# Mutating a minibinder against ribonuclease VapC

Target, ribonuclease VapC from a Candidatus Woesearchaeota archaeon: MAVLDSSFVIDVLRNYKPALELLEQIERHETIFVTAITIMELWEGALKDKMPEHEKKVVEDFLGATNILNFDMRAAKRTAEINHELSRTPIEPEDAMIAGITFVQGETLVTRDQDFAMIPGLKVLKY

Starting binder, 63 residues: QNNLVGLTLEELLEDVKDNPDPQELIRSLREKGESEEFVKEAREKFAREWRVITMLRRAKARQ

Modelled complex:
């Protein structure tokens, strides 16, 4: 199972070639997941777009083609532990939440962001 | 050739069948007085996004 972070989803939707190639390899063998945090970030982007109604439809159709992981109590506890462990080298709150969700599922996070490598025990696939 | 960037004719025809009508997007933007440059950029952006959605839908249908 593969969890796509917001940076990867944006790169794919913009047709960034390394991201597209990696997604093509992943979808052949893995179930594709996105977190509720990535949903929030994609929706925020759609609301700010010059064509918000069209971008909302793009986001909805994208999400309908994936599987969603929610931010539950286990993920919330793990996020707090991540923030505590990284208190001297803080990461963005949203990134910590994405990491917490991915960690409690025991899955691999697909990301461009180097900050996730600082999280002990998190499986990361970079591109 | 072999990925989302190099779609074949058959893949493009499948995209048209399942996609929102891009002509309605274009018409709506022109009615709002958007420049032809903006219309072109919007159309290209939407096509890129829709190619990804189409690929993921096909992948999910294969599960």
């Amino acid at each position: 199972m593969a969890v796509l972070d917001s940076s990867f989803v944006i790169d794919v939707l913009r047709n960034y070639k390394p991201a597209l190639e990696l997604l093509e390899q992943i979808e052949r063998h893995e179930t594709i997941f996105v977190t509720a945090i990535t949903i929030m970030e994609l929706w925020e982007g759609a609301l700010k777009d010059k064509m918000p109604e069209h971008e909302k439809k793009v986001v909805e159709d994208f999400l309908g083609a994936t599987n969603i992981l929610n931010f539950d109590m286990r993920a919330a506890k793990r996020t707090a532990e991540i923030n505590h462990e990284l208190s001297r080298t803080p990461i963005e709150p949203e990134d910590a939440m994405i990491a917490g969700i991915t960690f409690v599922q025991g899955e691999t996070l697909v990301t461009r962001d180097q900050d996730f490598a600082m999280i002990p025990g998190l499986k990361v696939l970079k591109y | 050739q072999n990925n989302l960037v190099g779609l074949t004719l058959e893949e493009l025809l499948e995209d048209v069948k399942d996609n929102p009508d891009p002509q309605e997007l274009i018409r709506s933007l022109r009615e709002k007085g958007e420049s032809e440059e903006f219309v072109k950029e919007a159309r290209e952006k939407f096509a890129r996004e829709w190619r990804v959605i189409t690929m993921l839908r096909r992948a999910k249908a294969r599960q």

The site was mostly helical. Target V12, L13, L20, L23, V58 and F62 offered hydrophobic surface, with M51 in a nearby loop and charged residues such as E27, D49, K50, E55, K57 and D61 around them. The binder's third helix made most of the contacts, joined by its second helix and N-terminal loop.

Every structure and effect on binding described here was computed, not measured. Each trial was made from, and compared with, the best design so far.

## 1. L4->W and A59->V

This pair was predicted to be very harmful. Binder L4 had rested against target L20, and binder A59 against target E27. Both replacements were bulkier, and valine suits a helix less well than alanine. The variant had no reliable pose, so crowding was only a possible explanation.

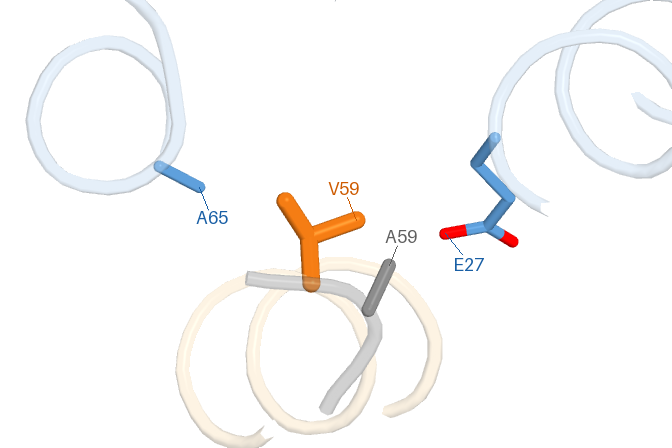
Binder A59->V near target E27 and A65, with the old side chain gray, the new one orange and target residues blue, as in all close-ups. The close-ups each come from a single predicted structure, whose polar contacts are dashed; the discussion ignores those that don't recur across predictions.

## 2. R57->M and A59->I

The mutations were predicted to destabilize the complex greatly. Binder R57 had formed a salt bridge with target D61, which neutral methionine could not replace. Isoleucine put a branched, greasy group where binder A59 had met target E27. Either might explain why no convincing pose emerged.

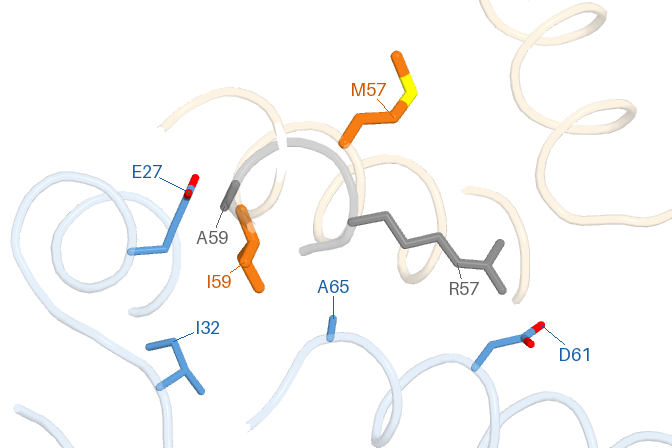
Binder A59->I and R57->M with target E27, I32, D61 and A65.

## 3. Q1->R and L56->K

A strongly harmful effect was predicted. Binder Q1 had no lasting contact, whereas binder L56 lay against target L23 and F62. Burying a charge among hydrophobic groups is costly, making lysine the likelier cause, although the variant's placement was too uncertain to confirm this.

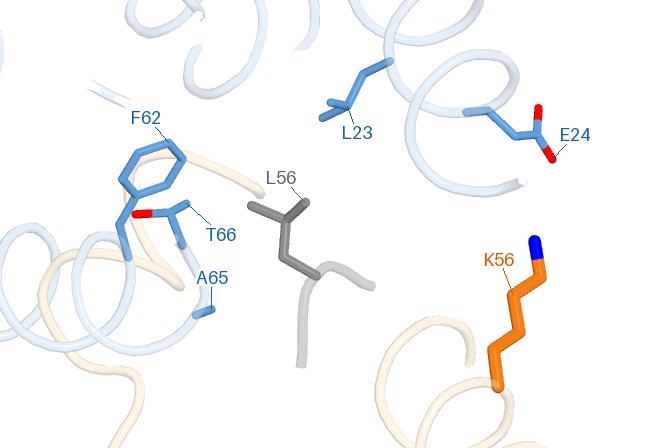
Binder L56->K laid onto the earlier design's pose, near target L23 and F62.

## 4. L29->Y and F38->L

Together these were predicted to destabilize the complex severely. Binder L29 and F38 had both touched target M51, with F38 also reaching target K50. Enlarging one and shrinking the other may have spoiled the fit around the methionine, but there was no dependable pose to inspect.

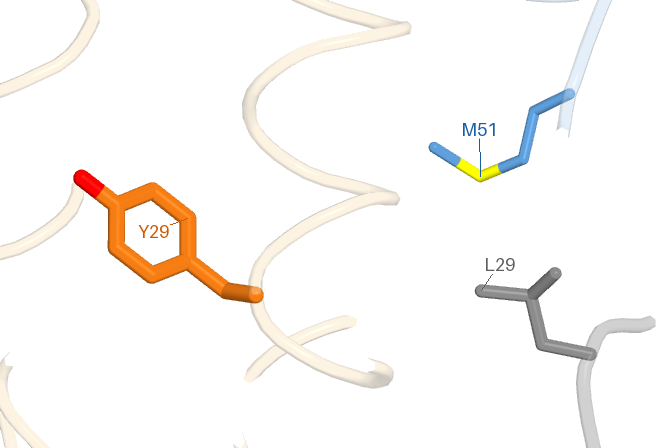
Binder L29->Y laid onto the earlier design's pose, beside target M51.

## 5. F38->Y and F46->N

The combination was predicted to be highly harmful, and its binding mode was unresolved. Tyrosine added a hydroxyl to the binder ring that had met target K50 and M51. Asparagine replaced the ring that had covered target V58 with a small polar group, plausibly giving up hydrophobic burial.

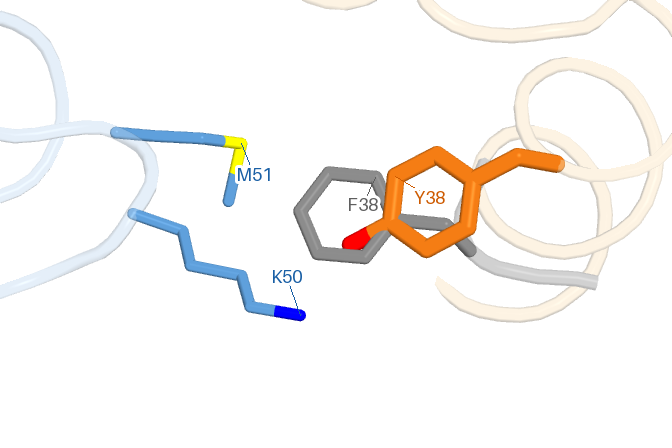
Binder F38->Y laid onto the earlier design's pose, beside target K50 and M51.

## 6. M55->F and R57->Y

These mutations were predicted to destabilize the complex by a wide margin. Flexible binder M55 had fitted against target L23 and E27, where a rigid ring might fit less easily. Tyrosine also removed the charge that paired binder R57 with target D61. No trustworthy pose showed which mattered more.

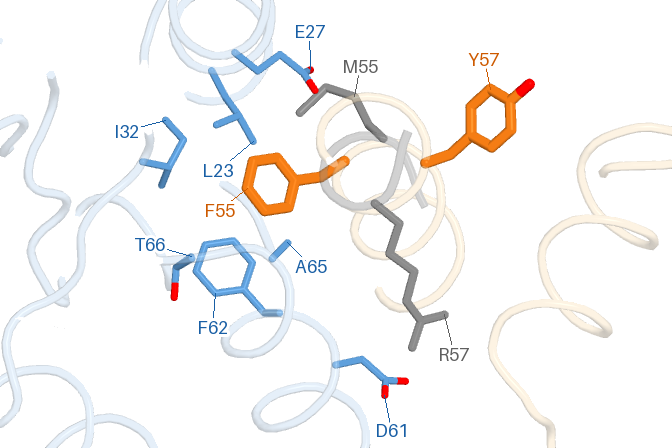
Binder M55->F and R57->Y near target L23, E27, D61 and F62.

## 7. R48->F and I53->Y

The prediction was again very harmful. Binder R48 had lain against target N15 and shared a backbone hydrogen bond with it, while binder I53 nestled among target V58, D61 and F62. Those surroundings may have had no room for aromatic rings, though the variant could not be placed with confidence.

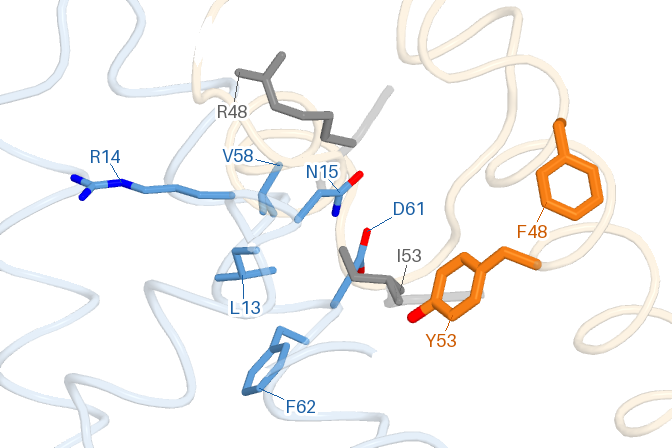
Binder R48->F and I53->Y laid onto the earlier design's pose, near target N15, V58, D61 and F62.

## 8. E49->W and A59->R

A large destabilization of the complex was predicted. Binder E49 had touched target L13 and V58 while sitting near the like charge of target E55. Tryptophan removed that charge, and arginine at binder 59 could in principle pair with target E27. Both were much larger, however, which may explain the lack of a settled pose.

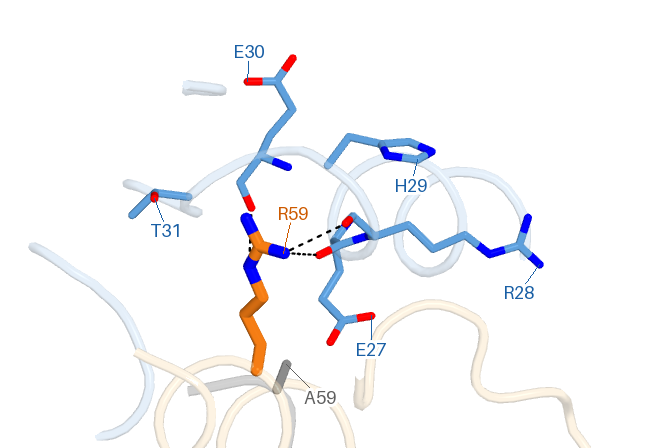
Binder A59->R with target E27, R28, H29, E30 and T31.

## 9. V5->W and K60->N

This variant was predicted to be very harmful and gave no credible pose. Binder V5 had touched target L20. Binder K60 had lain along target A65 and hydrogen-bonded to the backbone of target G64 and T66. Asparagine may have been too short to do the same, or tryptophan too large for its place.

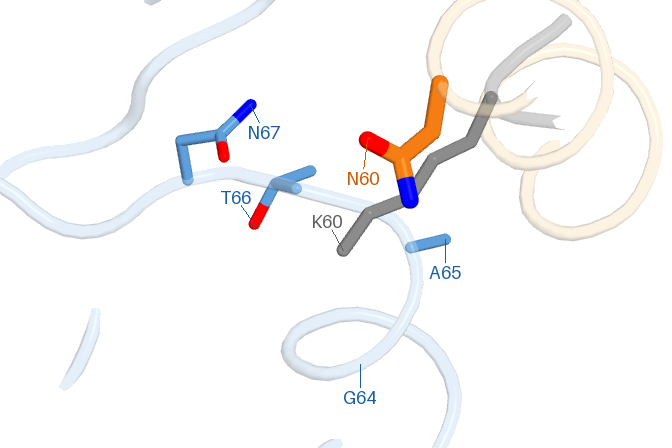
Binder K60->N with target G64, A65, T66 and N67.

## 10. A42->P and V52->A

The pair was predicted to destabilize the complex sharply. Binder A42 had contacted target M51, and binder V52 target V12 and L13. Alanine offered less hydrophobic surface, but proline was the stronger suspect, since it breaks a helix's backbone hydrogen bonding. The pose was too uncertain to check.

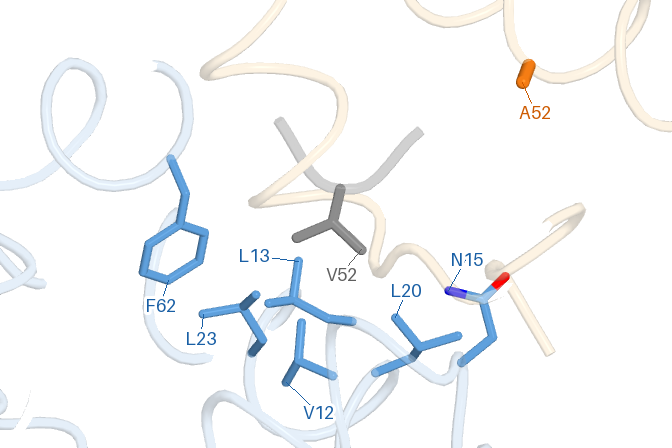
Binder V52->A laid onto the earlier design's pose, near target V12 and L13.

## 11. D15->L and R57->Q

These changes were predicted to be severely harmful, leaving no reliable arrangement. Binder D15, in the first helix, had no persistent target contact. Glutamine kept binder 57 polar but could not form the salt bridge with target D61. All three replacements of R57 had now removed its charge and fared badly, though never as lone mutations.

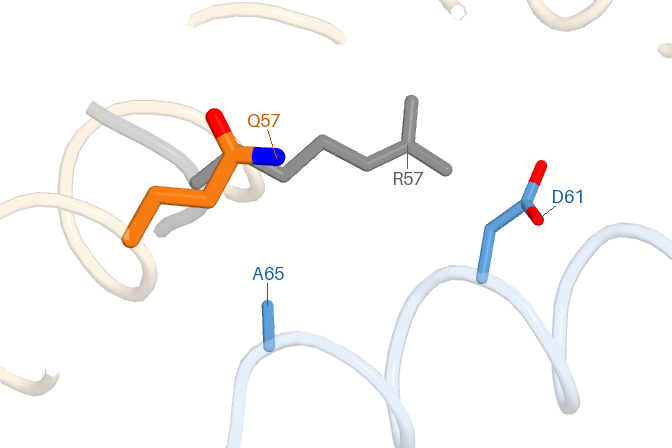
Binder R57->Q with target D61 and A65.

## 12. L4->Y and L29->I

The mutations were predicted to be plainly harmful. Binder L4 had met target L20, and binder L29 target M51. An aromatic ring at the first position or branching nearer the backbone at the second may have disturbed the fit. The modelled placement was unreliable and settled neither possibility.

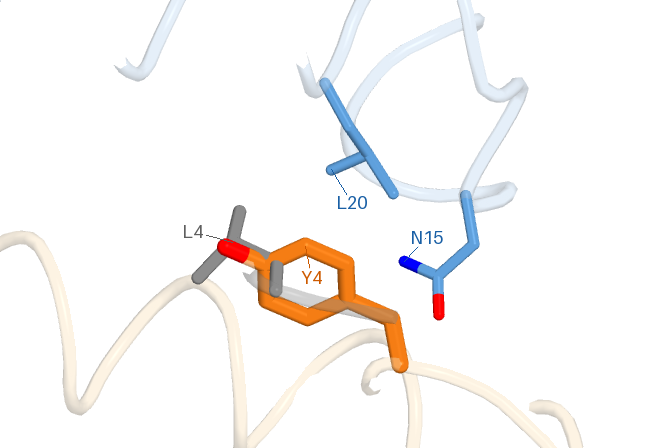
Binder L4->Y laid onto the earlier design's pose, near target N15 and L20.

## 13. K45->R and E49->Q

This pair was predicted to stabilize the complex and was carried forward. Binder R45 kept lysine's salt bridges with target D49 and E55 and also leaned against target M51. Binder Q49 still touched target L13 and V58, but traded the like-charge encounter with target E55 for hydrogen bonds to H54 and E55.

An amide can donate hydrogen bonds to a carboxylate and, unlike the tryptophan of trial 8, is about the size of glutamate's tip. That offered a plausible explanation, although neither mutation was tested alone.

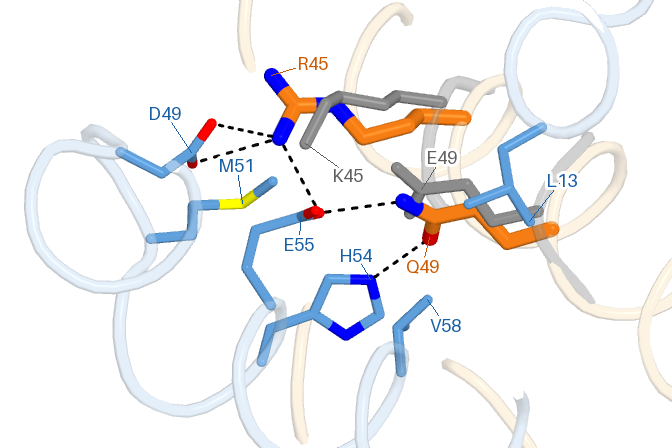
Binder E49->Q and K45->R with target L13, D49, M51, H54, E55 and V58.

## 14. V5->A and D21->E

These were predicted to be helpful, and both were kept. Neither old residue had a stable target contact in the best design so far. Binder A5 now touched target E21 and made a backbone hydrogen bond with target K17. Binder E21, one methylene longer than aspartate, formed a salt bridge with target K57, though it also approached the like charge of target D61.

Elsewhere, binder L4 gained a backbone hydrogen bond with target E24, and binder L25 met target M51. Any of these contacts could have contributed.

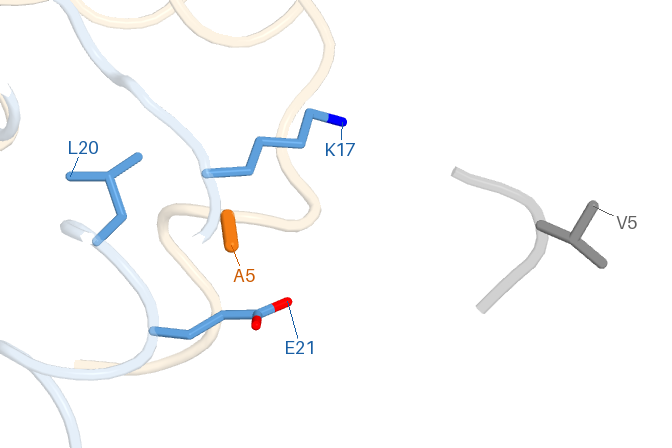
Binder V5->A near target K17, L20 and E21, with the old binder laid onto the new pose.

## 15. V52->A and L56->F

The combination was predicted to be harmless but no improvement, and was not kept. Binder A52 still reached target V12 and L13, while binder F56 added target L4 and V12 to the existing L23 and F62 contacts. The larger ring may have compensated for the smaller neighbor one helical turn away.

Gains elsewhere, such as a hydrogen bond from binder Q63 to target N67, came with losses, including the salt bridge between binder E34 and target K50.

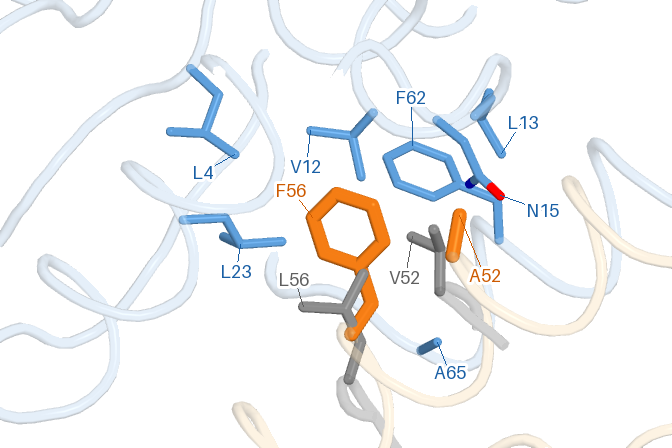
Binder L56->F and V52->A near target L4, V12, L13, L23 and F62.

## 16. P22->Y and R48->K

Stabilization of the complex was predicted, and both mutations were carried forward. Binder K48 preserved arginine's contact and backbone hydrogen bond with target N15. Binder 22 had no consistent target contact as proline or tyrosine, and binder L25 lost touch with target M51. The contacts did not explain the gain.

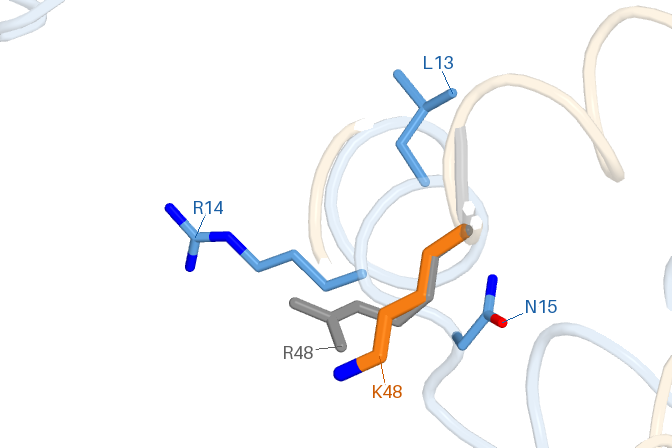
Binder R48->K with target L13, R14 and N15.

## 17. Q1->R and V39->I

The predicted effect was neutral, so neither was adopted. Both binder positions lacked lasting target contacts before and after, though binder I53 lost its contact with target F62. Tolerance of Q1->R here pointed toward L56->K as the problem in trial 3, albeit in a different background.

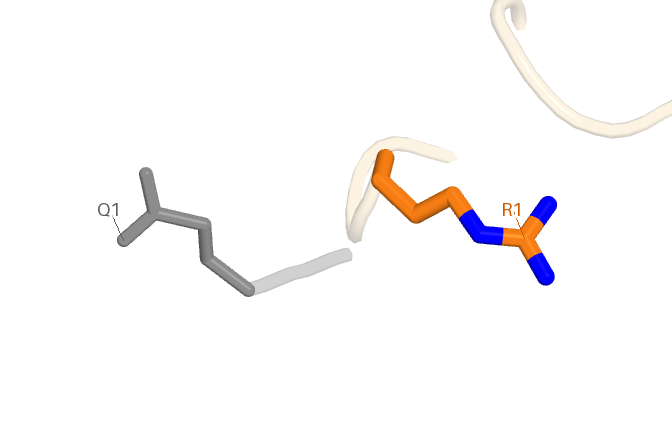
Binder Q1->R, with the old binder laid onto the new pose and no target residue close enough to draw.

## 18. L25->A and F38->Y

This pair was predicted to destabilize the complex and was dropped. Shortening binder L25 left it only grazing target H54. Binder Y38 stayed against target K50 but lost phenylalanine's contact with target M51. Both thinned the packing in this region, a likely cause of the setback. As in trial 5, tyrosine's own share was unknown.

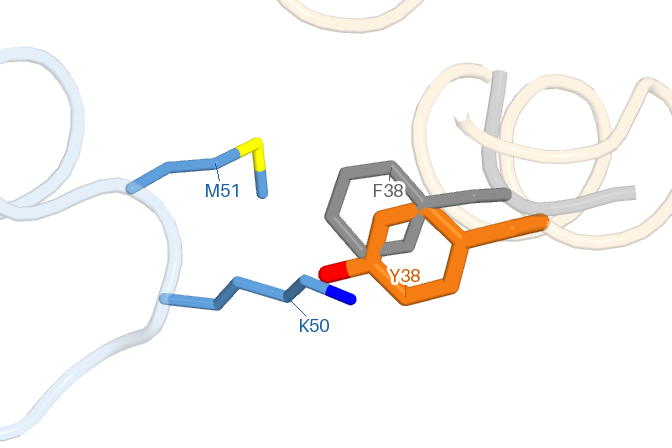
Binder F38->Y with target K50 and M51.

## 19. A5->V and E24->R

The mutations were predicted to be harmless, with no clear benefit, and were not retained. Binder V5 kept the contact with target E21, added target L20, and made its backbone hydrogen bond with target E24 instead of K17. Binder 24 had no regular target contact with either charge. The loop seemed able to accommodate either small residue, suggesting that alanine was not essential to the gain in trial 14.

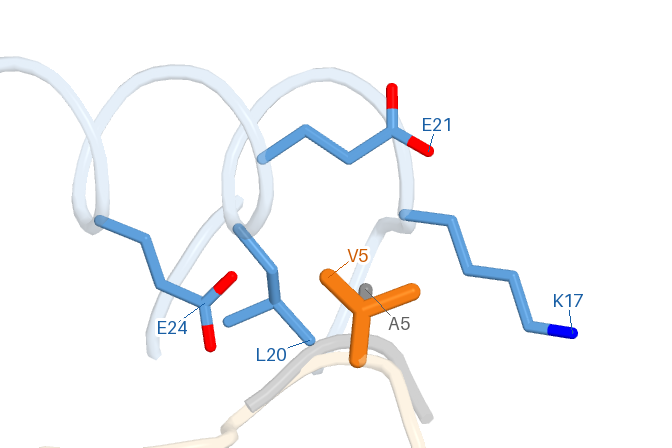
Binder A5->V with target K17, L20, E21 and E24.

## The final design

The best design came from trial 16 and carried V5->A, D21->E, P22->Y, K45->R, R48->K and E49->Q. Its modelled interface was confident, and the complex was predicted to be far more stable than at the start.

Final binder: QNNLAGLTLEELLEDVKDNPEYQELIRSLREKGESEEFVKEARERFAKQWRVITMLRRAKARQ

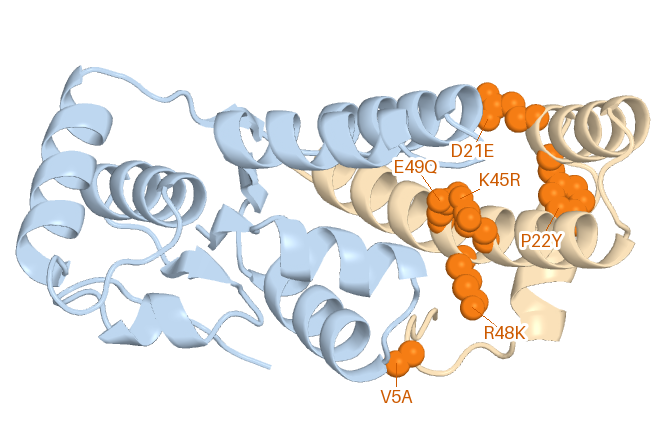
The whole final complex, with the target pale blue, the binder pale orange and side chains that differ from the start as orange spheres.

## What this target wants from a binder

The predictions favored a hydrophobic face on the third helix, with binder V52, I53, M55 and L56 covering target V12, L13, L23, V58 and F62. Alanine at 52 was tolerated together with phenylalanine at 56. Binder L29, F38 and A42 surrounded target M51, while binder L25 and F46 met target H54.

Around this core, they favored complementary polar groups: binder R45 at target D49 and E55, and neutral Q49 at target H54 and E55. Binder E21, E34, R57 and R62 paired with target K57, K50, D61 and E27, respectively. Binder K60 reached the target backbone at G64 and T66, and binder K48 met target N15. Leucine at binder 4 and a small residue at 5 suited the target helix running from K17 to E24.

The predictions disfavored larger residues at binder 59, aromatics at 4, charge at 56, proline at 42, loss of the positive charge at 57, and reduced packing near target M51 and H54. Because mutations always came in pairs, each of these single-position preferences remained an inference.